# Substitutions in a minibinder against a Haemophilus DUF2730 family protein

Target, a DUF2730 family protein from Haemophilus: MLEIIEFLQKHWSIVMAVGGIVWTYFWLTMDSKYARKADVADLRKAIDNNEKSLSEMKGELRHLPTSQDVSELRILITEMKGKSDVLSTNIKTLNHQVALLIEKEVSKE

Starting binder: SESKAVRRRIKAKDYRVLALIQAIIENHPSPGIMLETLQEIQKLNKEILALLRERRRVMAREAAREERRARGEPP

Co-folded model of the target and the binder:
Amino acid sequence: MLEIIEFLQKHWSIVMAVGGIVWTYFWLTMDSKYARKADVADLRKAIDNNEKSLSEMKGELRHLPTSQDVSELRILITEMKGKSDVLSTNIKTLNHQVALLIEKEVSKE
Amino acid sequence: SESKAVRRRIKAKDYRVLALIQAIIENHPSPGIMLETLQEIQKLNKEILALLRERRRVMAREAAREERRARGEPP
């Protein structure tokens, strides 16, 4: 009993993510013809704003005296930048794939 | 101390941003969910930036006070 409750709590974010994916797929299936280029452009703007914020964070860290706690923060922000770069690449790939799928569906009609 | 508390707040927000980014990379959510998640990430990044700027201002104020003390001026 307790292990089942602990398992659900431990994996709560995964359970929510799976449920969200299924519900999102249902919404996409219903509105596939109404997917808009605006949503894709908004994703690009959001990632660009995030990268700008990360660049500003690195600038702020540069103005702080070097210490152990500043070095820890620099490492974490650099890791965030690395993961953000991976995400930016994935969004660019997703946007291209979505654009091709929309073009294919429009061509069928 | 105040500096340790500020560092802890920055670190907590940084870990949450890393988790959100990783969730997008691994789960490939819909564009709508992805946009909402990116907006939360941007909010957290702005908070981190504000905390870093606050820390820089504190460090600058302490440096100025130390310089005045070294010249024999009152604090």

All structures and outcomes described here were computed, and none was measured in an experiment.

## Candidate 1: I10V

With I10V, the binder was predicted to bind much more weakly than the starting design. Ile10, in the binder's first helix, had rested against target Leu73. Valine is one carbon smaller and may have weakened a contact that this design depended on, but the candidate could not be placed reliably on the target, so its contacts were unknown. The starting design remained the current lead.

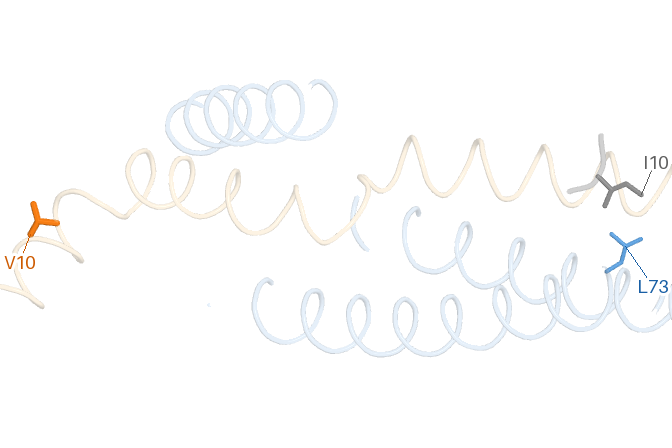
I10V laid onto the starting design's pose near target Leu73, with the old side chain in gray, the new one in orange and the target residue in blue. In every panel, a dashed line is a polar contact in that particular model; the text goes by what most predictions agree on, which may be fewer bonds.

## Candidate 2: D14I

The D14I candidate was predicted to bind much more tightly. In the first helix, Asp14 had held a negative charge against the hydrophobic target residue Leu76. Isoleucine kept that contact and also reached target Met80. Taking water away from a charged group is costly when no polar partner replaces it, so a nonpolar side chain probably suited this patch better. This candidate became the current lead.

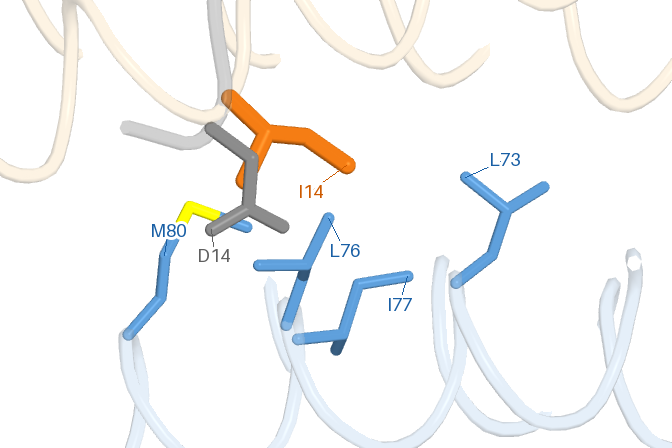
D14I with target Leu73, Leu76, Ile77 and Met80.

## Candidate 3: L52I

L52I left predicted binding about the same. Leu52, in the binder's second helix, had lain against target Met57 and Glu60, and isoleucine touched both while adding target Leu61. The two side chains have the same size and differ in branching, which may explain why either served. The current lead kept leucine.

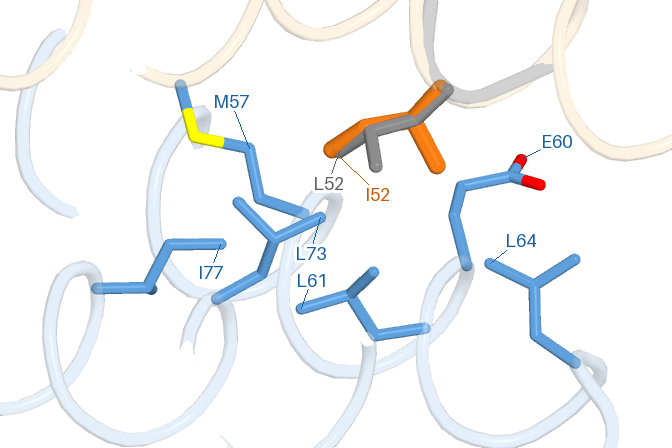
L52I with target Met57, Glu60, Leu61, Leu64, Leu73 and Ile77.

## Candidate 4: N45R

N45R gave a binder predicted to bind much more weakly, and it was dropped. Asn45, in the second helix, had formed a hydrogen bond with target Asn50 and touched Ser53 and Met57. Arginine retained these partners, reached target Leu54 and hydrogen-bonded to Ser84, while binder Arg53 lost its salt bridge to target Glu56. The longer list of contacts did not explain the result. One possibility was that fitting a long, charged side chain beside hydrophobic residues cost more than the new interactions returned.

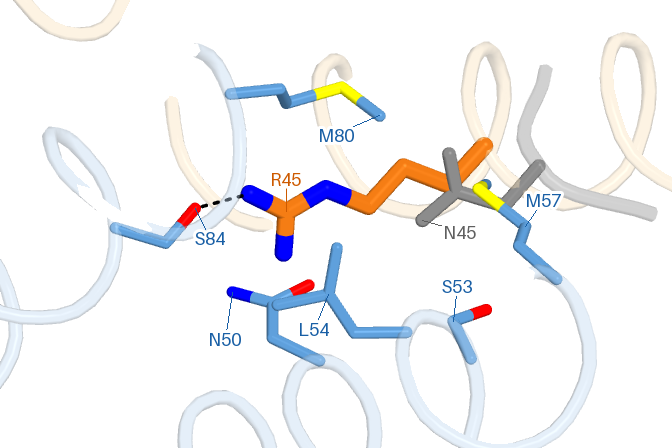
N45R with target Asn50, Ser53, Leu54, Met57, Met80 and Ser84.

## Candidate 5: I48V

Predicted binding was essentially unchanged by I48V. Both isoleucine and valine met target Met57 from the second helix, suggesting that the extra carbon of isoleucine contributed little there. The substitution was not carried forward.

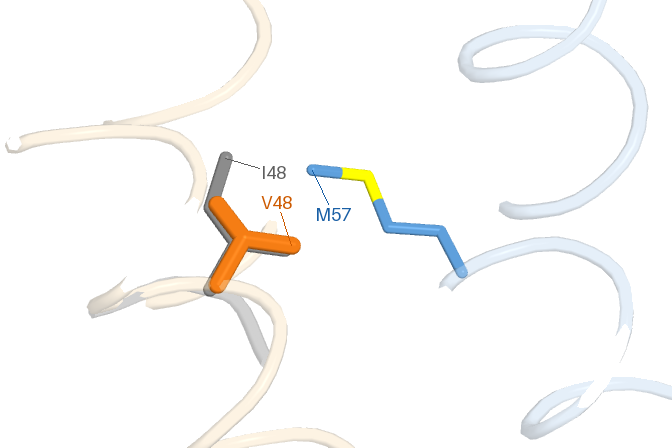
I48V beside target Met57.

## Candidate 6: S30P

The S30P candidate was predicted to bind about as tightly as the current lead. Ser30, in the loop between the binder's helices, had no consistent partner on the target, whereas proline touched target Trp27. Proline rings often sit well against aromatic side chains, but this contact brought no evident benefit, and serine stayed.

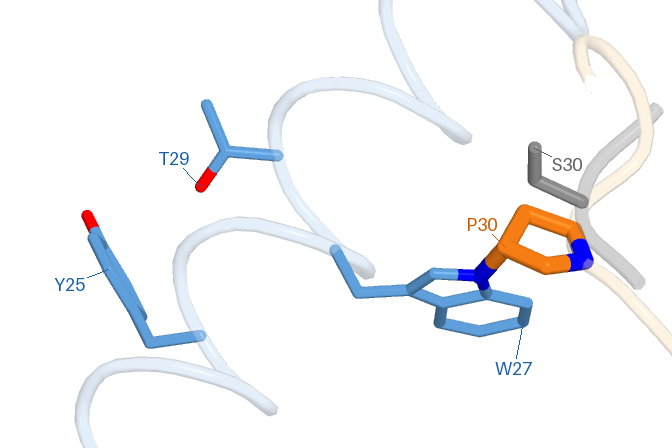
S30P with target Tyr25, Trp27 and Thr29.

## Candidate 7: R7K

R7K made no appreciable difference to predicted binding. Arg7, early in the first helix, had leaned on target Asp69. Lysine did too, and it formed salt bridges with target Asp69 and Glu72. Such charge pairs compete with water and often yield little net gain, which may have been the case here. Lysine was not adopted.

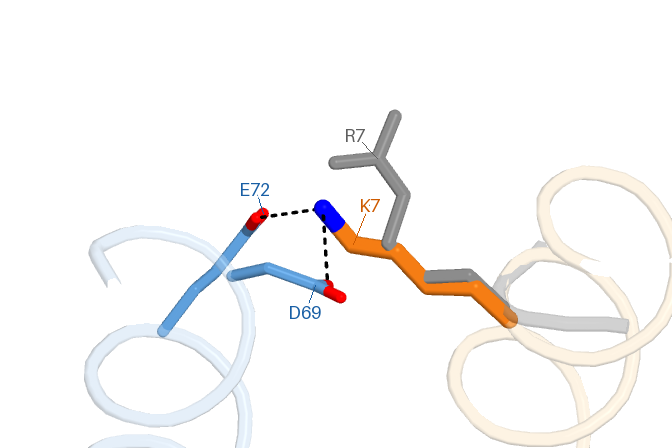
R7K with target Asp69 and Glu72.

## Candidate 8: I24V

After I24V, modelled affinity stayed about level. This position, late in the first helix, touched target Leu87 with either side chain, so the smaller valine apparently covered enough of the same surface. The current lead retained Ile24.

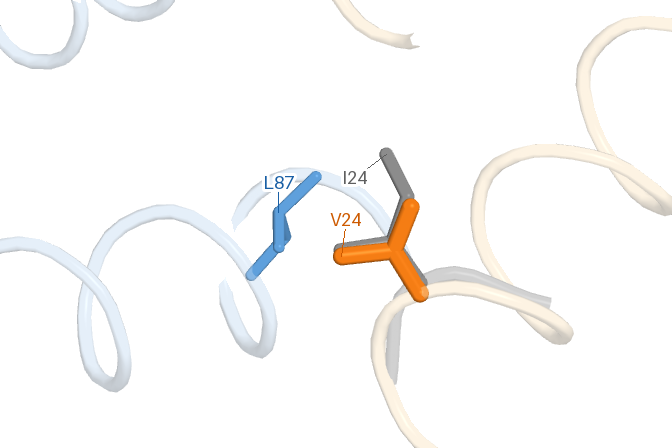
I24V beside target Leu87.

## Candidate 9: L52V

The binder carrying L52V was predicted to bind more weakly and was set aside. Valine kept the contact with target Glu60 and gained Leu61, but it no longer reached Met57. Binder Gln42 also lost its contact with target Asn49 and its hydrogen bond to Ser53. Isoleucine at position 52 had preserved the Met57 contact without a penalty, so the likelier problem was valine's shorter reach, since both residues branch next to the backbone.

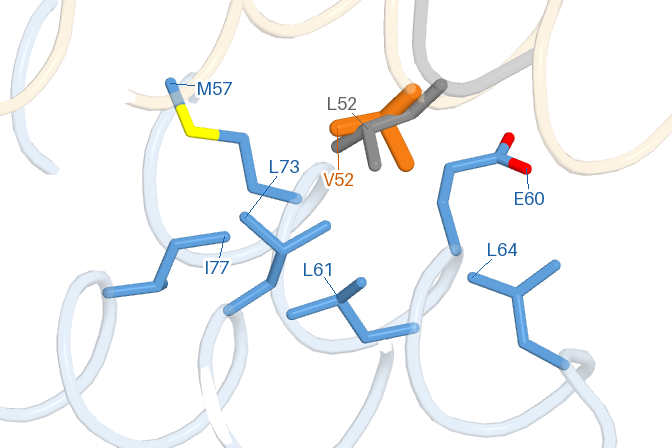
L52V with target Met57, Glu60, Leu61, Leu64, Leu73 and Ile77.

## Candidate 10: K11N

K11N had little effect on predicted binding. Lys11, in the first helix, had lain against target Glu72 and formed a salt bridge with it, while asparagine only grazed target Leu73 and Leu76. The charge pair therefore seemed dispensable, although the current lead kept it.

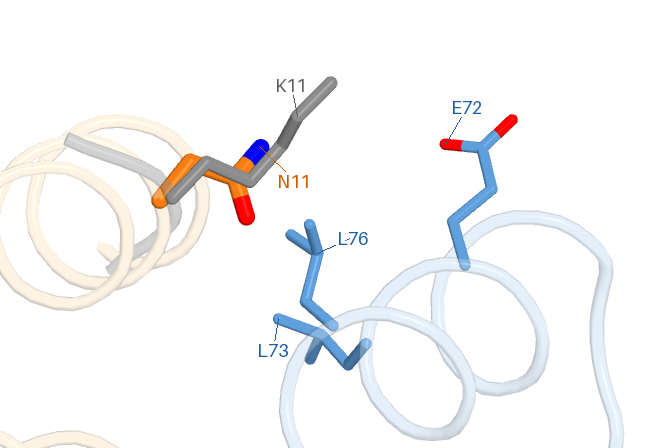
K11N with target Glu72, Leu73 and Leu76.

## Candidate 11: P31L

With P31L, computed affinity was similar to that of the current lead. Pro31, at the start of the second helix, had touched target Ala35, and leucine instead reached target Arg36, Val40 and Leu94. Elsewhere, binder Ile25 lost contact with target Lys83, and binder Gln42 lost its hydrogen bond to target Ser53. Gains and losses may have offset each other, and proline was retained.

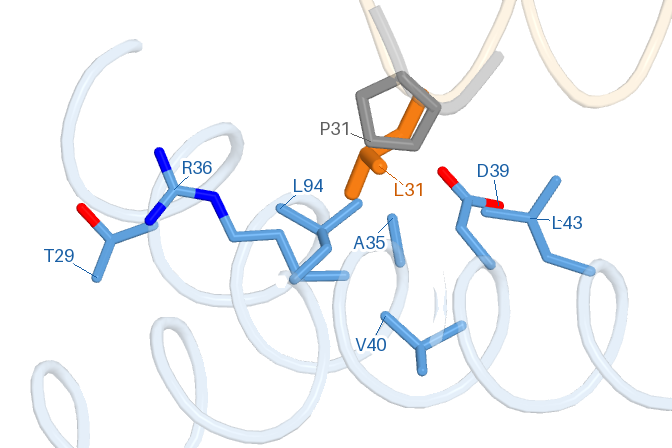
P31L with target Thr29, Ala35, Arg36, Asp39, Val40, Leu43 and Leu94.

## Candidate 12: Q22D

Q22D was roughly neutral for predicted binding. Gln22, in the first helix, had hydrogen-bonded to target Lys83, and aspartate met the same lysine through a salt bridge. The added attraction may have been balanced by the greater cost of drawing water away from aspartate. Glutamine stayed in place.

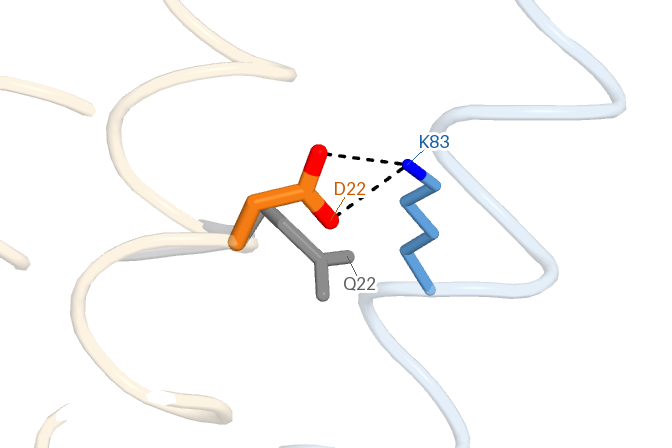
Q22D beside target Lys83.

## Candidate 13: N45L

The N45L candidate was predicted to bind about as well as the current lead. Leucine gave up the hydrogen bond to target Asn50 but nestled against target Asn50, Ser53, Leu54, Met57 and Met80. Hydrophobic contact plausibly compensated for the lost bond. Since both neutral residues were tolerated, arginine's earlier penalty probably arose from its charge or length. Asn45 was kept.

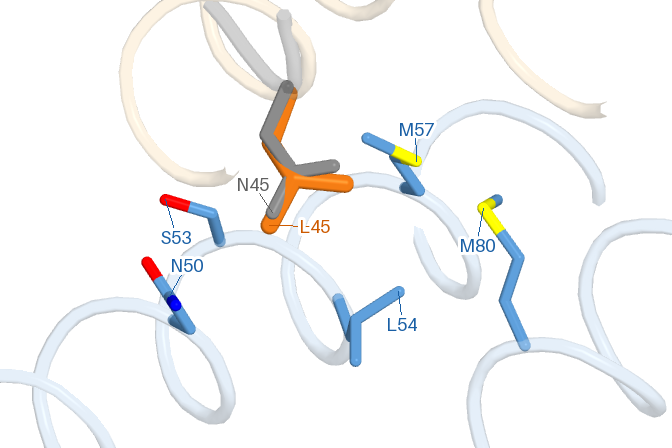
N45L with target Asn50, Ser53, Leu54, Met57 and Met80.

## Candidate 14: R7I

R7I produced a binder predicted to bind more tightly. Isoleucine touched target Asp69, as arginine had, while binder Arg55 exchanged its salbridge with Asp69 for contact with target Leu64. These changes offered no clear explanation. A compact nonpolar residue may have suited the neighbourhood of target Leu73 better than the flexible, charged arginine or lysine. The current lead now carried R7I/D14I.

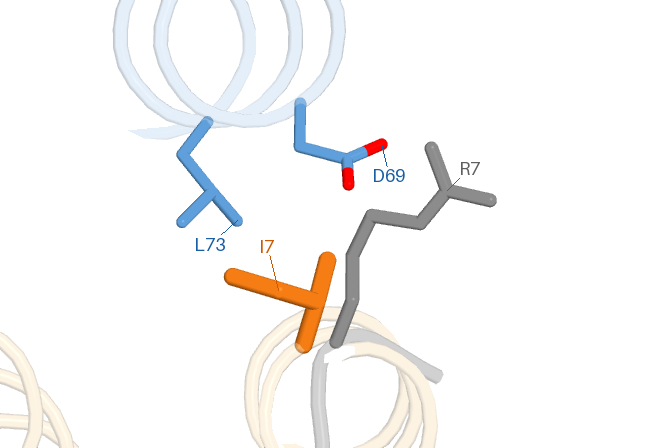
R7I with target Asp69 and Leu73.

## Candidate 15: L35Y

Predicted binding hardly moved with L35Y. Leu35, in the second helix, had contacted target Asp42 and Leu43, and tyrosine kept only Asp42. Neither the larger ring nor the lost contact seemed to matter much, and the substitution was left out.

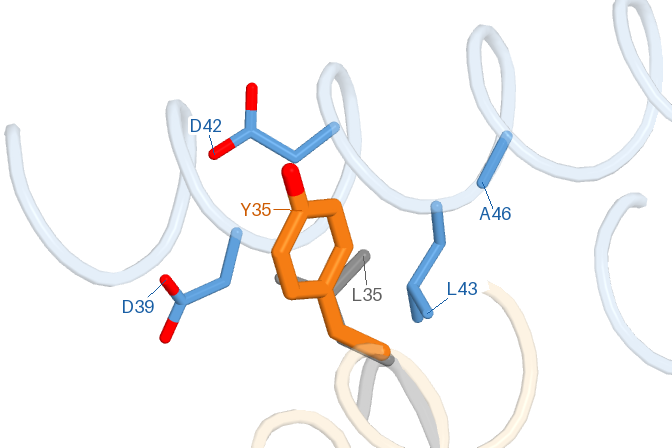
L35Y with target Asp39, Asp42, Leu43 and Ala46.

## Candidate 16: I10V

Made this time in the R7I/D14I background, I10V left predicted binding about the same. Valine maintained isoleucine's contact with target Leu73. The same substitution had carried a large penalty in the starting design, so the isoleucines now flanking it at positions 7 and 14 may have made the interface less dependent on this side chain. Their separate roles in that tolerance were not tested. The current lead kept Ile10.

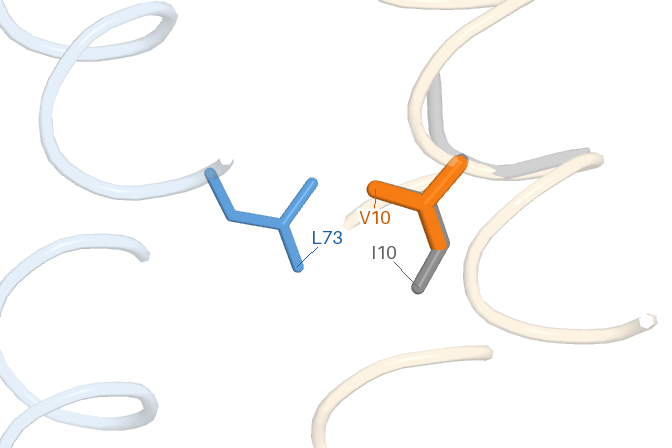
I10V beside target Leu73.

## Candidate 17: I24L

I24L brought no clear change in modelled affinity and was not retained. Leucine sat against target Leu87 just as isoleucine and valine had, suggesting that the exact shape of the hydrophobic side chain mattered little here.

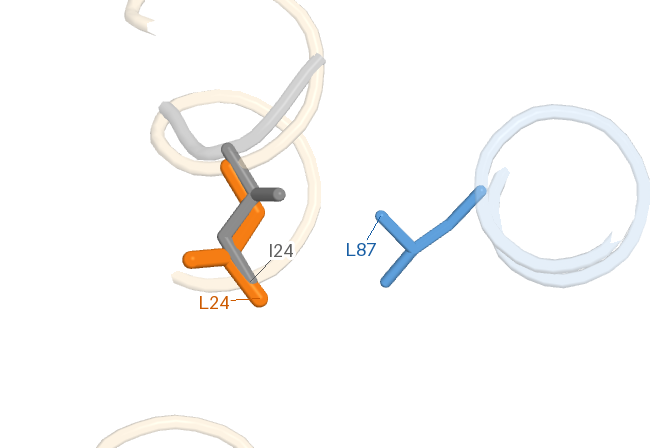
I24L beside target Leu87.

## Candidate 18: I21Q

With I21Q, the binder was predicted to bind more tightly. Ile21, in the first helix, had rested against target Lys83 and Leu87. Glutamine preserved both contacts and added a hydrogen bond to the backbone of target Met80. On the second helix, the backbone of binder Leu38 and binder Gln42 each gained a hydrogen bond to target Asn50. Glutamine's methylene groups probably supplied the packing while its amide added a polar anchor, though the changes near Asn50 may also have contributed. I21Q joined the current lead.

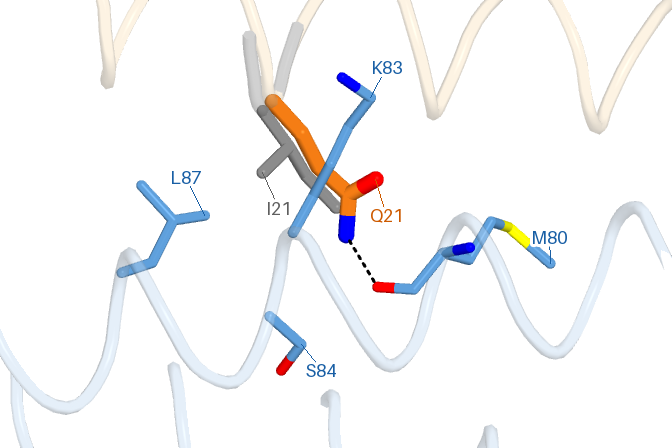
I21Q with target Met80, Lys83, Ser84 and Leu87.

## Candidate 19: Q42S

Q42S left predicted binding close to that of the current lead. Gln42, in the second helix, had touched target Asn49 and hydrogen-bonded to Asn50 and Ser53, whereas the shorter serine only brushed Asn50. The contacts did not explain why this loss cost so little, but the result suggested that the bonds made by Gln42 were not essential. Serine was not carried forward.

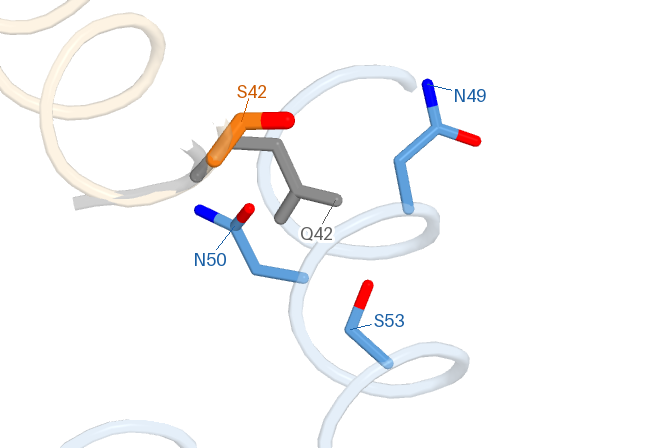
Q42S with target Asn49, Asn50 and Ser53.

## The resulting design: R7I/D14I/I21Q

The best design overall carried R7I/D14I/I21Q, all in the first helix, and was predicted to bind much more tightly than the starting design, with a confidently modelled interface.

Its sequence: SESKAVIRRIKAKIYRVLALQQAIIENHPSPGIMLETLQEIQKLNKEILALLRERRRVMAREAAREERRARGEPP

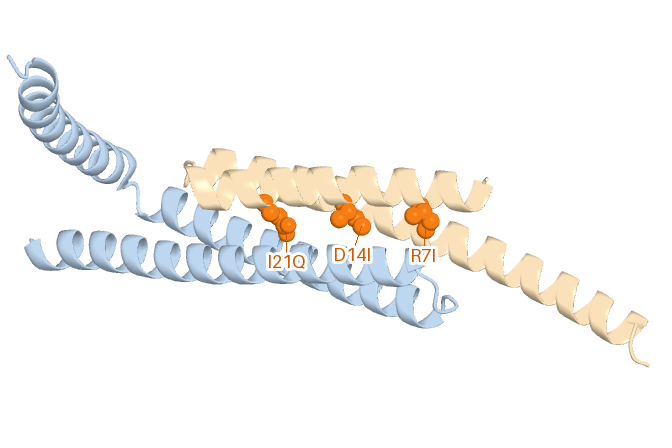
The whole final complex, with the target in pale blue, the binder in pale orange and the side chains of R7I/D14I/I21Q as orange spheres.

## What the predictions favored against this target

Along the binder's first helix, the predictions favored mostly hydrophobic side chains facing target Leu73, Leu76, Met80 and Leu87. Binder positions 10, 14, 15, 17, 18, 24 and 25 covered this strip, and the largest gain came from isoleucine in place of aspartate at 14. Isoleucine was also preferred to a positive residue at 7, while position 24 accepted isoleucine, valine or leucine. Position 21 was the exception, favoring a glutamine that could both pack and hydrogen-bond to the target backbone.

On the second helix, binder positions 45, 48, 49 and 52 surrounded target Met57. The predictions favored the reach of leucine or isoleucine at 52 and a neutral residue such as asparagine or leucine at 45. Binder Met34, Leu35 and Leu38 extended the interface, and Arg53 and Arg56 paired with target glutamates, though of these only position 35 was varied.

The choices to avoid were aspartate at 14, arginine at 45 and valine at 52, along with valine at 10 when the neighbouring positions were still charged. New salt bridges at 7 and 22 and extra contacts around the loop brought no predicted gain. Matching each side chain's polarity and reach to the surface it faced appeared to matter more than adding contacts.